The target is a DUF1877 domain-containing protein from Mycobacteriaceae: MGVVHEYFVLDDDEQAEGLVGSFGDGVLGVEATTELVSLEALLLGLSPHWPATKELMDRPDHSVTVAADAEDPADVNVVVSKVADHTTALIADATPERLAAAMEPWSQTEEFAGYVSAVDLAEMMEQVLPLFKQAAAQGQHVYVRTSC

The starting design is a minibinder of 70 residues: MEIELEGNIVSIRFKSKDGKEKILDFDISDISESKLKNELYEQRDEFEDIPGIKFALFLIAVIFFVYKRR

In silico complex, binder last:
């Protein structure tokens, strides 16, 4: 199961629907539903470990699917989901000190299964954080294209 | 792993932690996508491994998206 998650900043869901086509490359990042939510929890001062994250995952706008590359579920290889605006704002507003402090406990969550280190997450965040800052500053949104 | 929609019931067939095939059923008639994914994630310990439950989340998001477009 080779799954790739690419992060994009776009104006709206209509633009995001175009990501299922021949749109350019995004910024590689973590899975939004179960992995990014642990960082959100840490920035809120909550435990990053399931089931403490359950309430965050229950929110109606948590990682909502906005597009897929086929109408038959058996043919779908690409989906696009939206990072909730409050999640984007929270990450965009985090200080460098708070983000740095979150990397180790984030890496320790079960969802990474020991394969992703704090250094790996810090390197990924250097590439992804500017997207969150842009979206928050410009009134845009962060979308994730997931390819199987 | 296989996923099916019959009426308002989504069924997921997968390899369980004990190596046997299991089926989980979800009624999706009055549920949001996030709630459905969360209900599935509550069953995470039934799955063989973490990649398995993550793939199931992908599939259930797909079938829910298709259901809502009808």
């Amino acid at each position: 199961m080779g799954v790739v998650h690419e992060y994009f900043v776009l104006d709206d869901d209509e633009q995001a629907e175009g990501l299922v086509g021949s749109f350019g490359d995004g910024v590689l990042g973590v899975e939004a539903t179960t992995e990014l939510v642990s960082l959100e929890a840490l920035l809120l001062g909550l435990s990053p470990h399931w089931p403490a994250t359950k309430e965050l995952m229950d929110r109606p706008d948590h990682s909502v699917t906005v597009a897929a590359d086929a109408e038959d579920p058996a043919d779908v290889n690409v989906v696009v989901s939206k990072v909730a605006d409050h999640t984007t704002a929270l990450i965009a507003d985090a200080t460098p000190e708070r983000l740095a402090a979150a990397m180790e406990p984030w890496s320790q969550t079960e969802e990474f299964a020991g394969y992703v280190s704090a250094v790996d997450l810090a390197e990924m965040m250097e590439q992804v954080l500017p997207l969150f800052k842009q979206a928050a500053a410009q009134g845009q949104h962060v979308y994730v294209r997931t390819s199987c | 792993m296989e996923i099916e929609l019959e009426g308002n019931i989504v069924s997921i067939r997968f390899k369980s932690k004990d190596g046997k095939e299991k089926i989980l059923d979800f009624d999706i008639s009055d549920i949001s996508e996030s709630k459905l994914k969360n209900e599935l994630y509550e069953q995470r310990d039934e799955f063989e491994d973490i990649p398995g439950i993550k793939f199931a989340l992908f599939l259930i998001a797909v079938i829910f998206f298709v259901y809502k477009r009808r």

The binder's first helix lies against target W50, M57 and charged neighbours, including K54, D58, E110 and E111. Its second helix meets the target strand from T65 to A68 and a largely nonpolar patch around P73, V76, V79 and C148.

Every structure and effect here comes from comparing computed models, and none is measured. Each mutant is made from the working design, the best so far, and its mutations are kept only if it ranks higher.

## A61W + R69H

Is A61W + R69H predicted to bind more tightly or more loosely than the starting design? Far more loosely. On the binder's second helix, A61 only grazes target T65, and R69 has no steady partner. The mutant cannot be placed reliably, so crowding by the bulky tryptophan is only a guess.

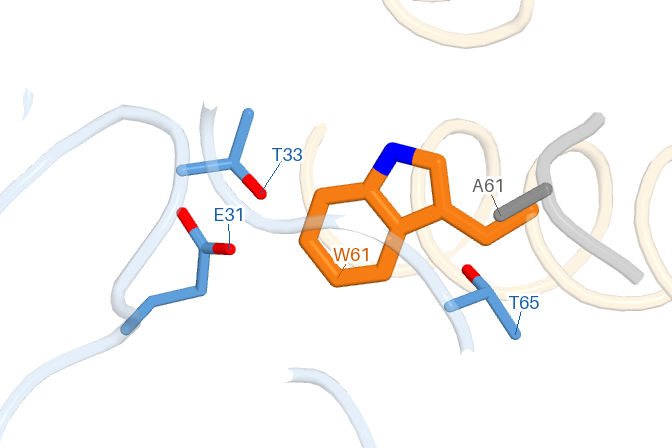
Binder A61W near target E31, T33 and T65, with the old side chain gray, the new one orange and target residues blue. Each close-up shows one of several predicted models, with close polar atoms joined by dashes; only those that persist from model to model count as bonds in the text.

## N38S + F65Y

Does N38S + F65Y enhance predicted binding? Yes, and it becomes the working design. Binder N38 hydrogen-bonds to target D58 and the backbone of K54; the smaller serine bonds to both residues and also rests against target M57. Tyrosine at binder position 65 covers target T65 to A68, as phenylalanine does. Either mutation could supply the gain.

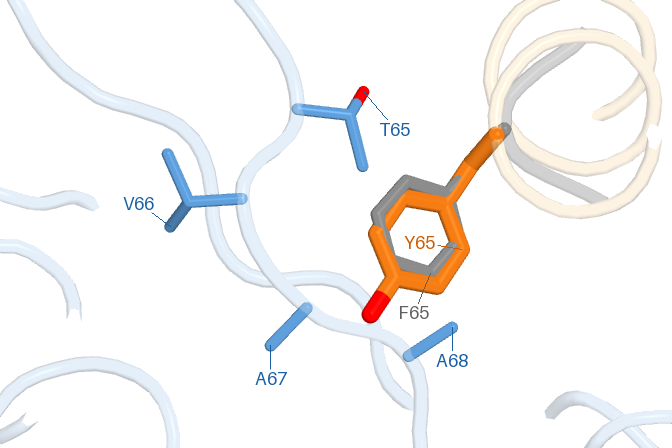
Binder F65Y beside target T65, V66, A67 and A68.

## K35E + V66I

Would you expect K35E + V66I to weaken the binder's hold? It does, in the model. Binder K35 forms a salt bridge with target D58, which glutamate hardly reaches. Isoleucine at binder position 66 keeps target P73 and adds E71, apparently too little to offset the reversed charge.

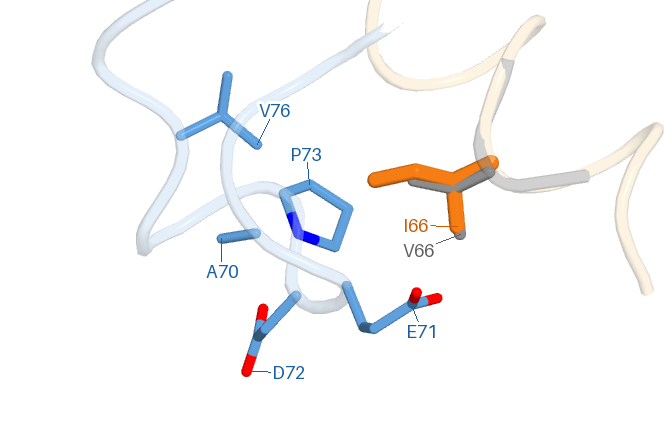
Binder V66I with target E71, P73 and V76.

## Y41L + I50L

Does Y41L + I50L improve recognition of the target? No, predicted recognition is far worse. Binder Y41 lies against target T34, W50, M57 and E111, hydrogen-bonding to the last; leucine retains only W50 and M57. Binder position 50 shifts from target E110 to E111. Losing the tyrosine's reach seems the likelier cost.

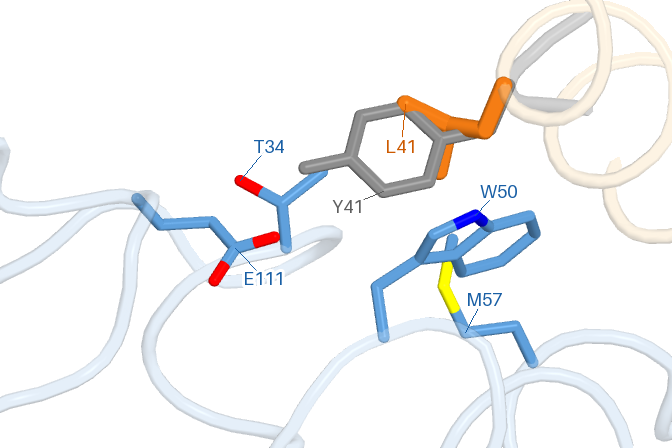
Binder Y41L among target T34, W50, M57 and E111.

## K37H + A61Q

Is K37H + A61Q a tighter or a looser binder? Looser, by prediction. Histidine at binder position 37 stays against target T33 but loses lysine's hydrogen bond to the S63 backbone. Binder Q61 gains hydrogen bonds to target T65 and S81, so new polar contacts do not guarantee a better design.

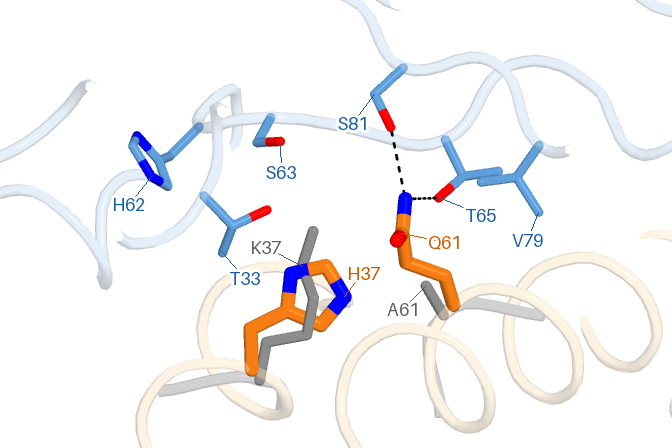
Binder K37H + A61Q with target T33, S63, T65 and S81.

## E33M + F58Y

Does E33M + F58Y enhance binding? No, it reduces computed binding. Methionine at binder position 33 preserves packing with target V64 and T65, but loses glutamate's hydrogen bonds to the T65 side chain and backbone. Binder Y58 bonds to the backbone of target V76 while giving up T146. Either loss could matter.

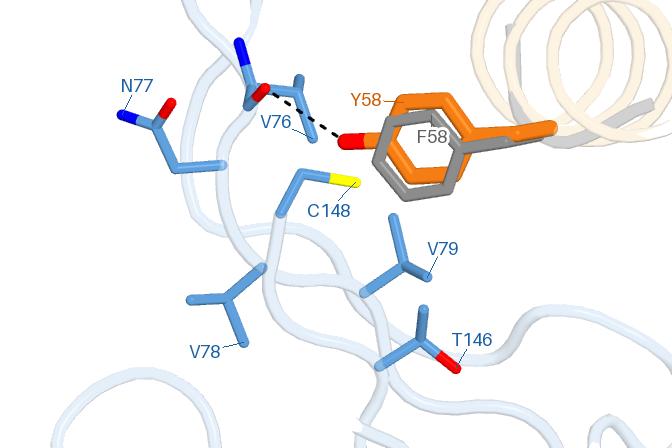
Binder F58Y with target V76, V79, T146 and C148.

## Y41W + R44I

Does Y41W + R44I loosen the modelled hold? Yes, greatly. Tryptophan at binder position 41 keeps tyrosine's neighbours but lacks its hydrogen bond to target E111. Replacing binder R44 removes salt bridges to target E110 and E111, along with contact with W50. This acidic patch seems to need polar partners.

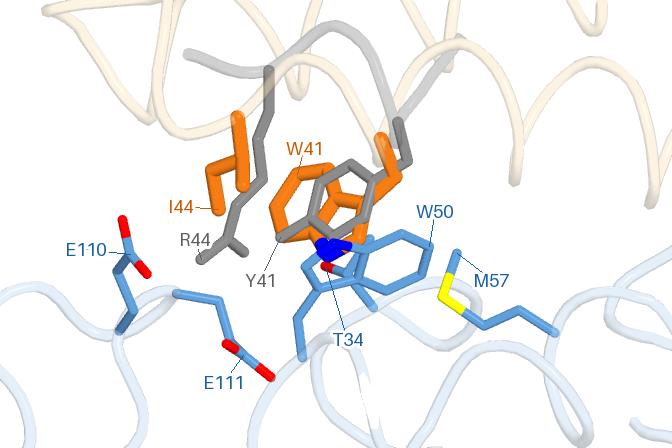
Binder Y41W + R44I with target W50, E110 and E111.

## E33Y + F58Y

Is the target recognized better with E33Y + F58Y? No, the prediction is far worse. In the working design, binder E33 hydrogen-bonds to target T65, and binder F58 rests on target V79, T146 and C148. The mutant has no dependable placement, so its contacts cannot explain the drop. Since the previous mutant also carries F58Y, tyrosine appears less welcome than methionine at position 33.

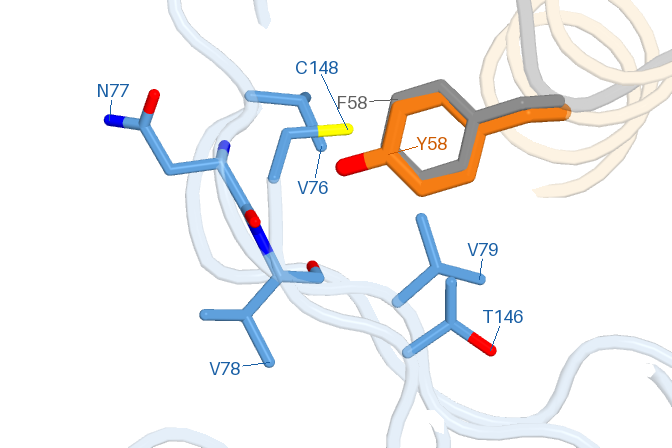
Binder F58Y near target V76 to V79, T146 and C148.

## F58Q + A61V

Does F58Q + A61V bind more tightly or more loosely? Neither; predicted affinity is about the same, and the working design stays. Glutamine at binder position 58 only brushes target V3, T146 and C148, while valine at 61 settles against target T65. Binder K37 also gains hydrogen bonds to target T33 and H62, so gains may balance the lost ring.

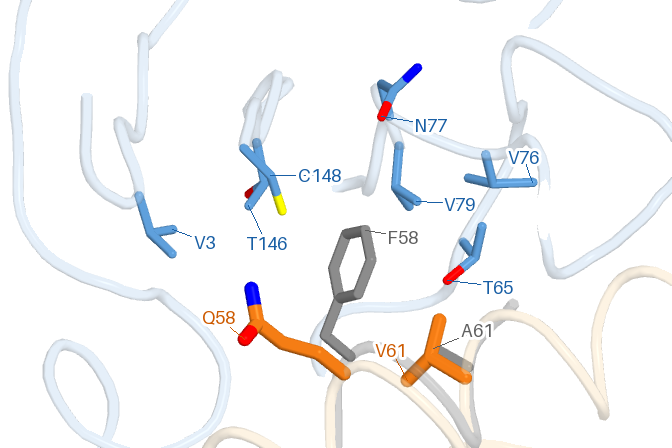
Binder F58Q + A61V with target T65, V79, T146 and C148.

## E33I + K54Y

Does E33I + K54Y strengthen binding? No, predicted binding falls sharply. Binder E33 hydrogen-bonds to target T65, while the binder's K54 pairs with target E35 and bonds to the E111 backbone. Isoleucine has no polar group and tyrosine no positive charge, a plausible explanation, although the mutant's position is too uncertain to check it.

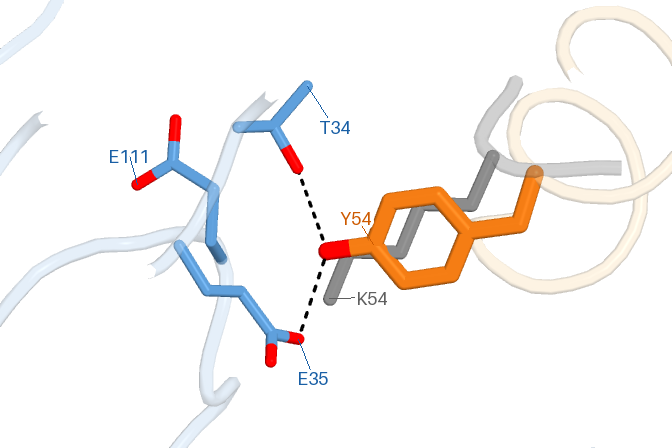
Binder K54Y with target T34, E35 and E111.

## I50L + Y65D

Should we expect I50L + Y65D to reduce the hold? Yes, the computed hold is weaker. Binder position 50 again trades target E110 for E111. Binder Y65 spans the target strand from T65 to A68, which the short, charged aspartate only skims, suggesting that a broad side chain suits this surface.

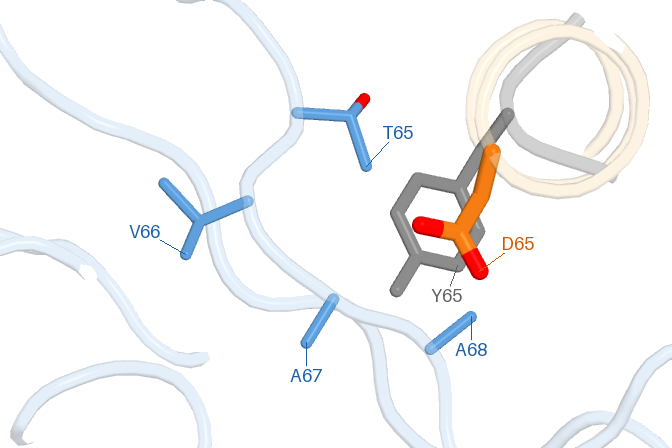
Binder Y65D beside target T65 to A68.

## Y41F + E42Y

Does Y41F + E42Y confer better recognition? No, modelled recognition is much worse. Phenylalanine at binder position 41 keeps the ring's packing but has no hydroxyl to bond to target E111. Binder Y42 still touches target W50 and K54, without glutamate's salt bridge to that lysine. With packing preserved, the polar losses are the natural suspects.

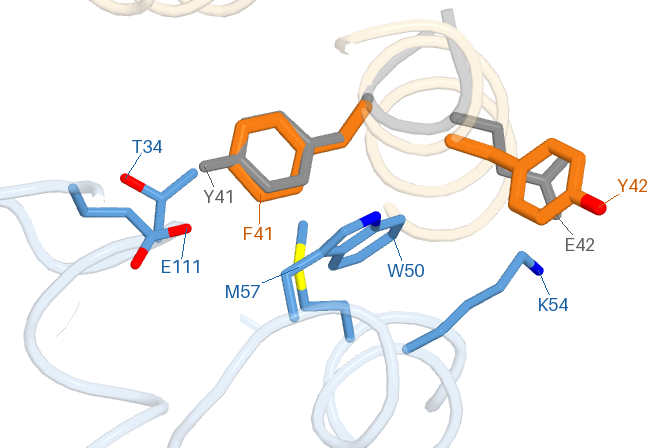
Binder Y41F + E42Y with target W50, K54 and E111.

## Y41L + R44K

Is Y41L + R44K tighter or looser than the working design? It is predicted to be far looser. Lysine at binder position 44 keeps arginine's salt bridges to target E110 and E111, whereas binder L41 again loses target T34 and E111. That points toward the missing tyrosine, though Y41L is never tested alone.

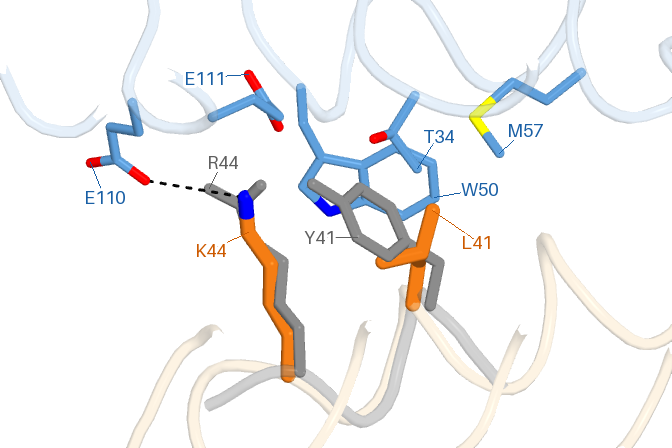
Binder Y41L + R44K with target T34, W50, E110 and E111.

## E42A + R44Q

Does E42A + R44Q enhance binding? No, expected binding drops steeply. Both binder positions still touch target W50, but 42 loses its salt bridge to target K54, and 44 loses those to E110 and E111. Binder Y41 is unchanged, so the charged residues around it appear to matter too.

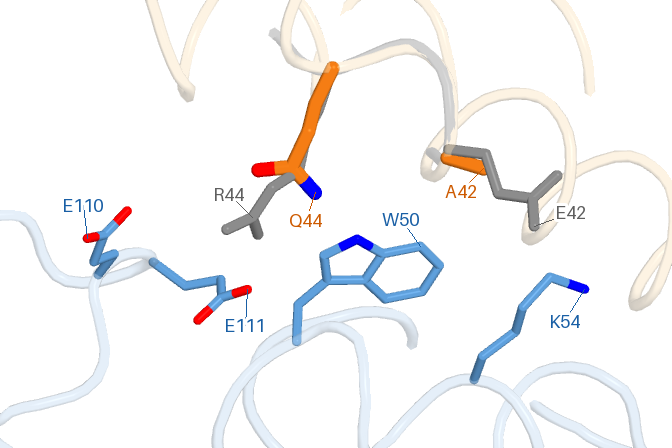
Binder E42A + R44Q with target W50, K54, E110 and E111.

## V62A + I63A

Does V62A + I63A weaken the hold? No, the predicted hold becomes firmer, and this is the new working design. Binder position 62 keeps target V76 and releases P73, while alanine at 63 sits against P73, which isoleucine only grazes. Binder F55 gains target C148, and binder F58 gains N77 and V78. Smaller side chains may let the second helix seat more closely.

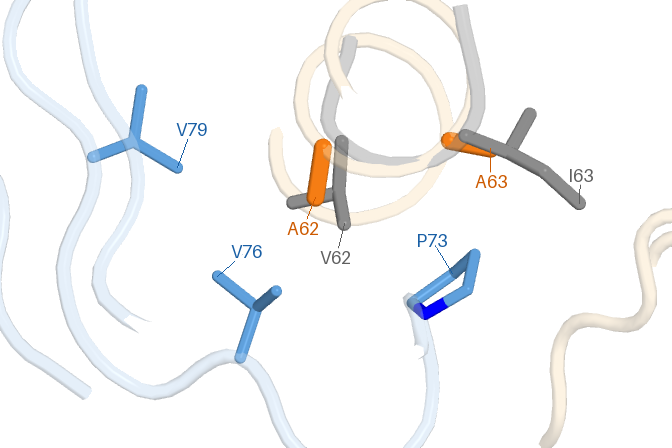
Binder V62A + I63A with target P73, V76 and V79.

## E42L + A63K

Does E42L + A63K improve recognition? No, computed recognition worsens. Leucine at binder position 42 stays against target W50 and K54 but cannot form glutamate's salt bridge, and a new bridge from binder E39 to that lysine does not rescue the mutant. Binder K63 still meets target P73, where a charge may be less suitable than alanine.

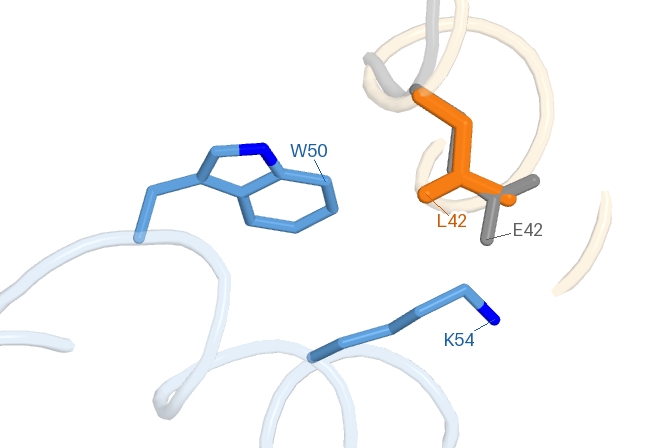
Binder E42L with target W50 and K54.

## K54N + Y65Q

Does K54N + Y65Q make a tighter or a looser binder? A looser one, in the model. Asparagine at binder position 54 gives up the salt bridge to target E35 and the bond to the E111 backbone. Binder Q65 keeps most of tyrosine's strand contacts and bonds to the backbone of target V66, so the lysine may be the greater loss.

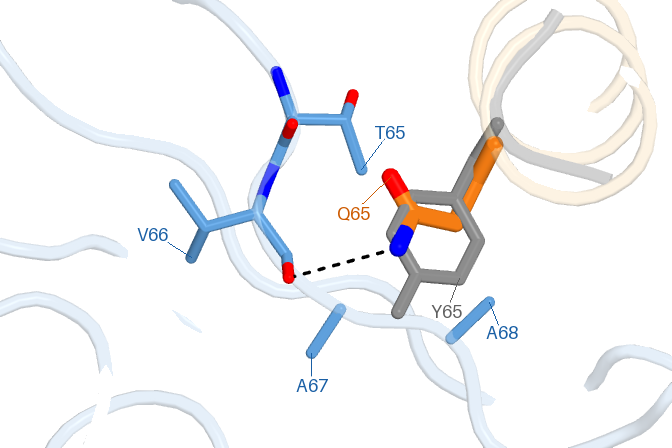
Binder Y65Q beside target T65 to A68.

## F55H + A62G

Does F55H + A62G enhance binding? No, predicted binding is essentially unaltered, and neither mutation is kept. Contact thins between binder position 55 and target C148, and between binder position 62 and target V76. Salt bridges from binder E42 to target K54 and binder R44 to target E111 also disappear, so the contacts do not explain the even result.

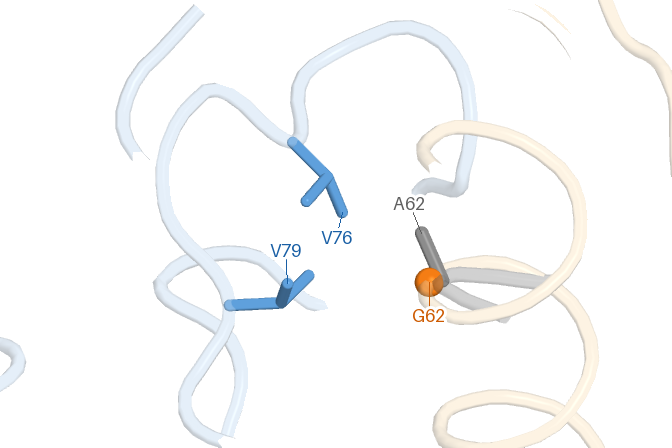
Binder A62G with target V76 and V79.

## What the target asks of a binder

The best design overall carries N38S + F65Y + V62A + I63A: MEIELEGNIVSIRFKSKDGKEKILDFDISDISESKLKSELYEQRDEFEDIPGIKFALFLIAAAFYVYKRR

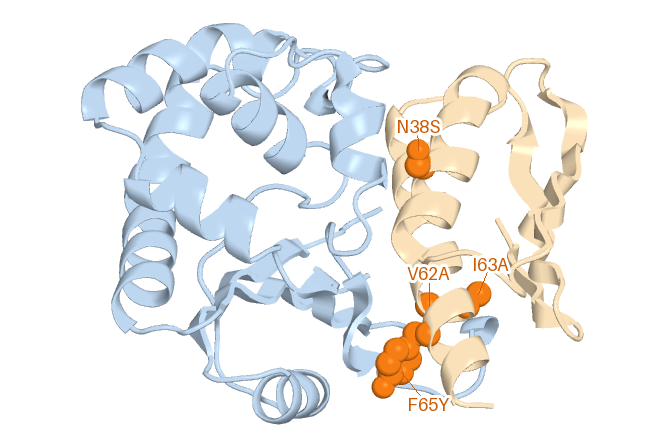
The whole final complex, with the target pale blue, the binder pale orange and side chains that differ from the start as orange spheres.

On the binder's first helix, the predictions favor specific polar chemistry. Tyrosine at 41 offers a ring to target W50 and M57 and a hydroxyl to E111, and every mutant replacing it fares far worse. Binder E33 supplies hydrogen bonds to target T65, while binder K35, E42 and R44 complement the charges of target D58, K54 and the E110 and E111 pair, respectively. Serine suits binder position 38.

On the second helix, they favor lysine at 54 facing target E35, an aromatic ring at 65 over the target strand, and alanines at 62 and 63 beside target V76 and P73. Binder positions 55 and 58 appear more negotiable, since each loses its phenylalanine in a mutant that ranks about level.

Because the mutations come in pairs, these preferences are inferences. The predictions favor keeping binder position 61 small, and avoiding swaps that preserve packing at the expense of the hydrogen bonds and salt bridges at 33, 41, 42 and 44.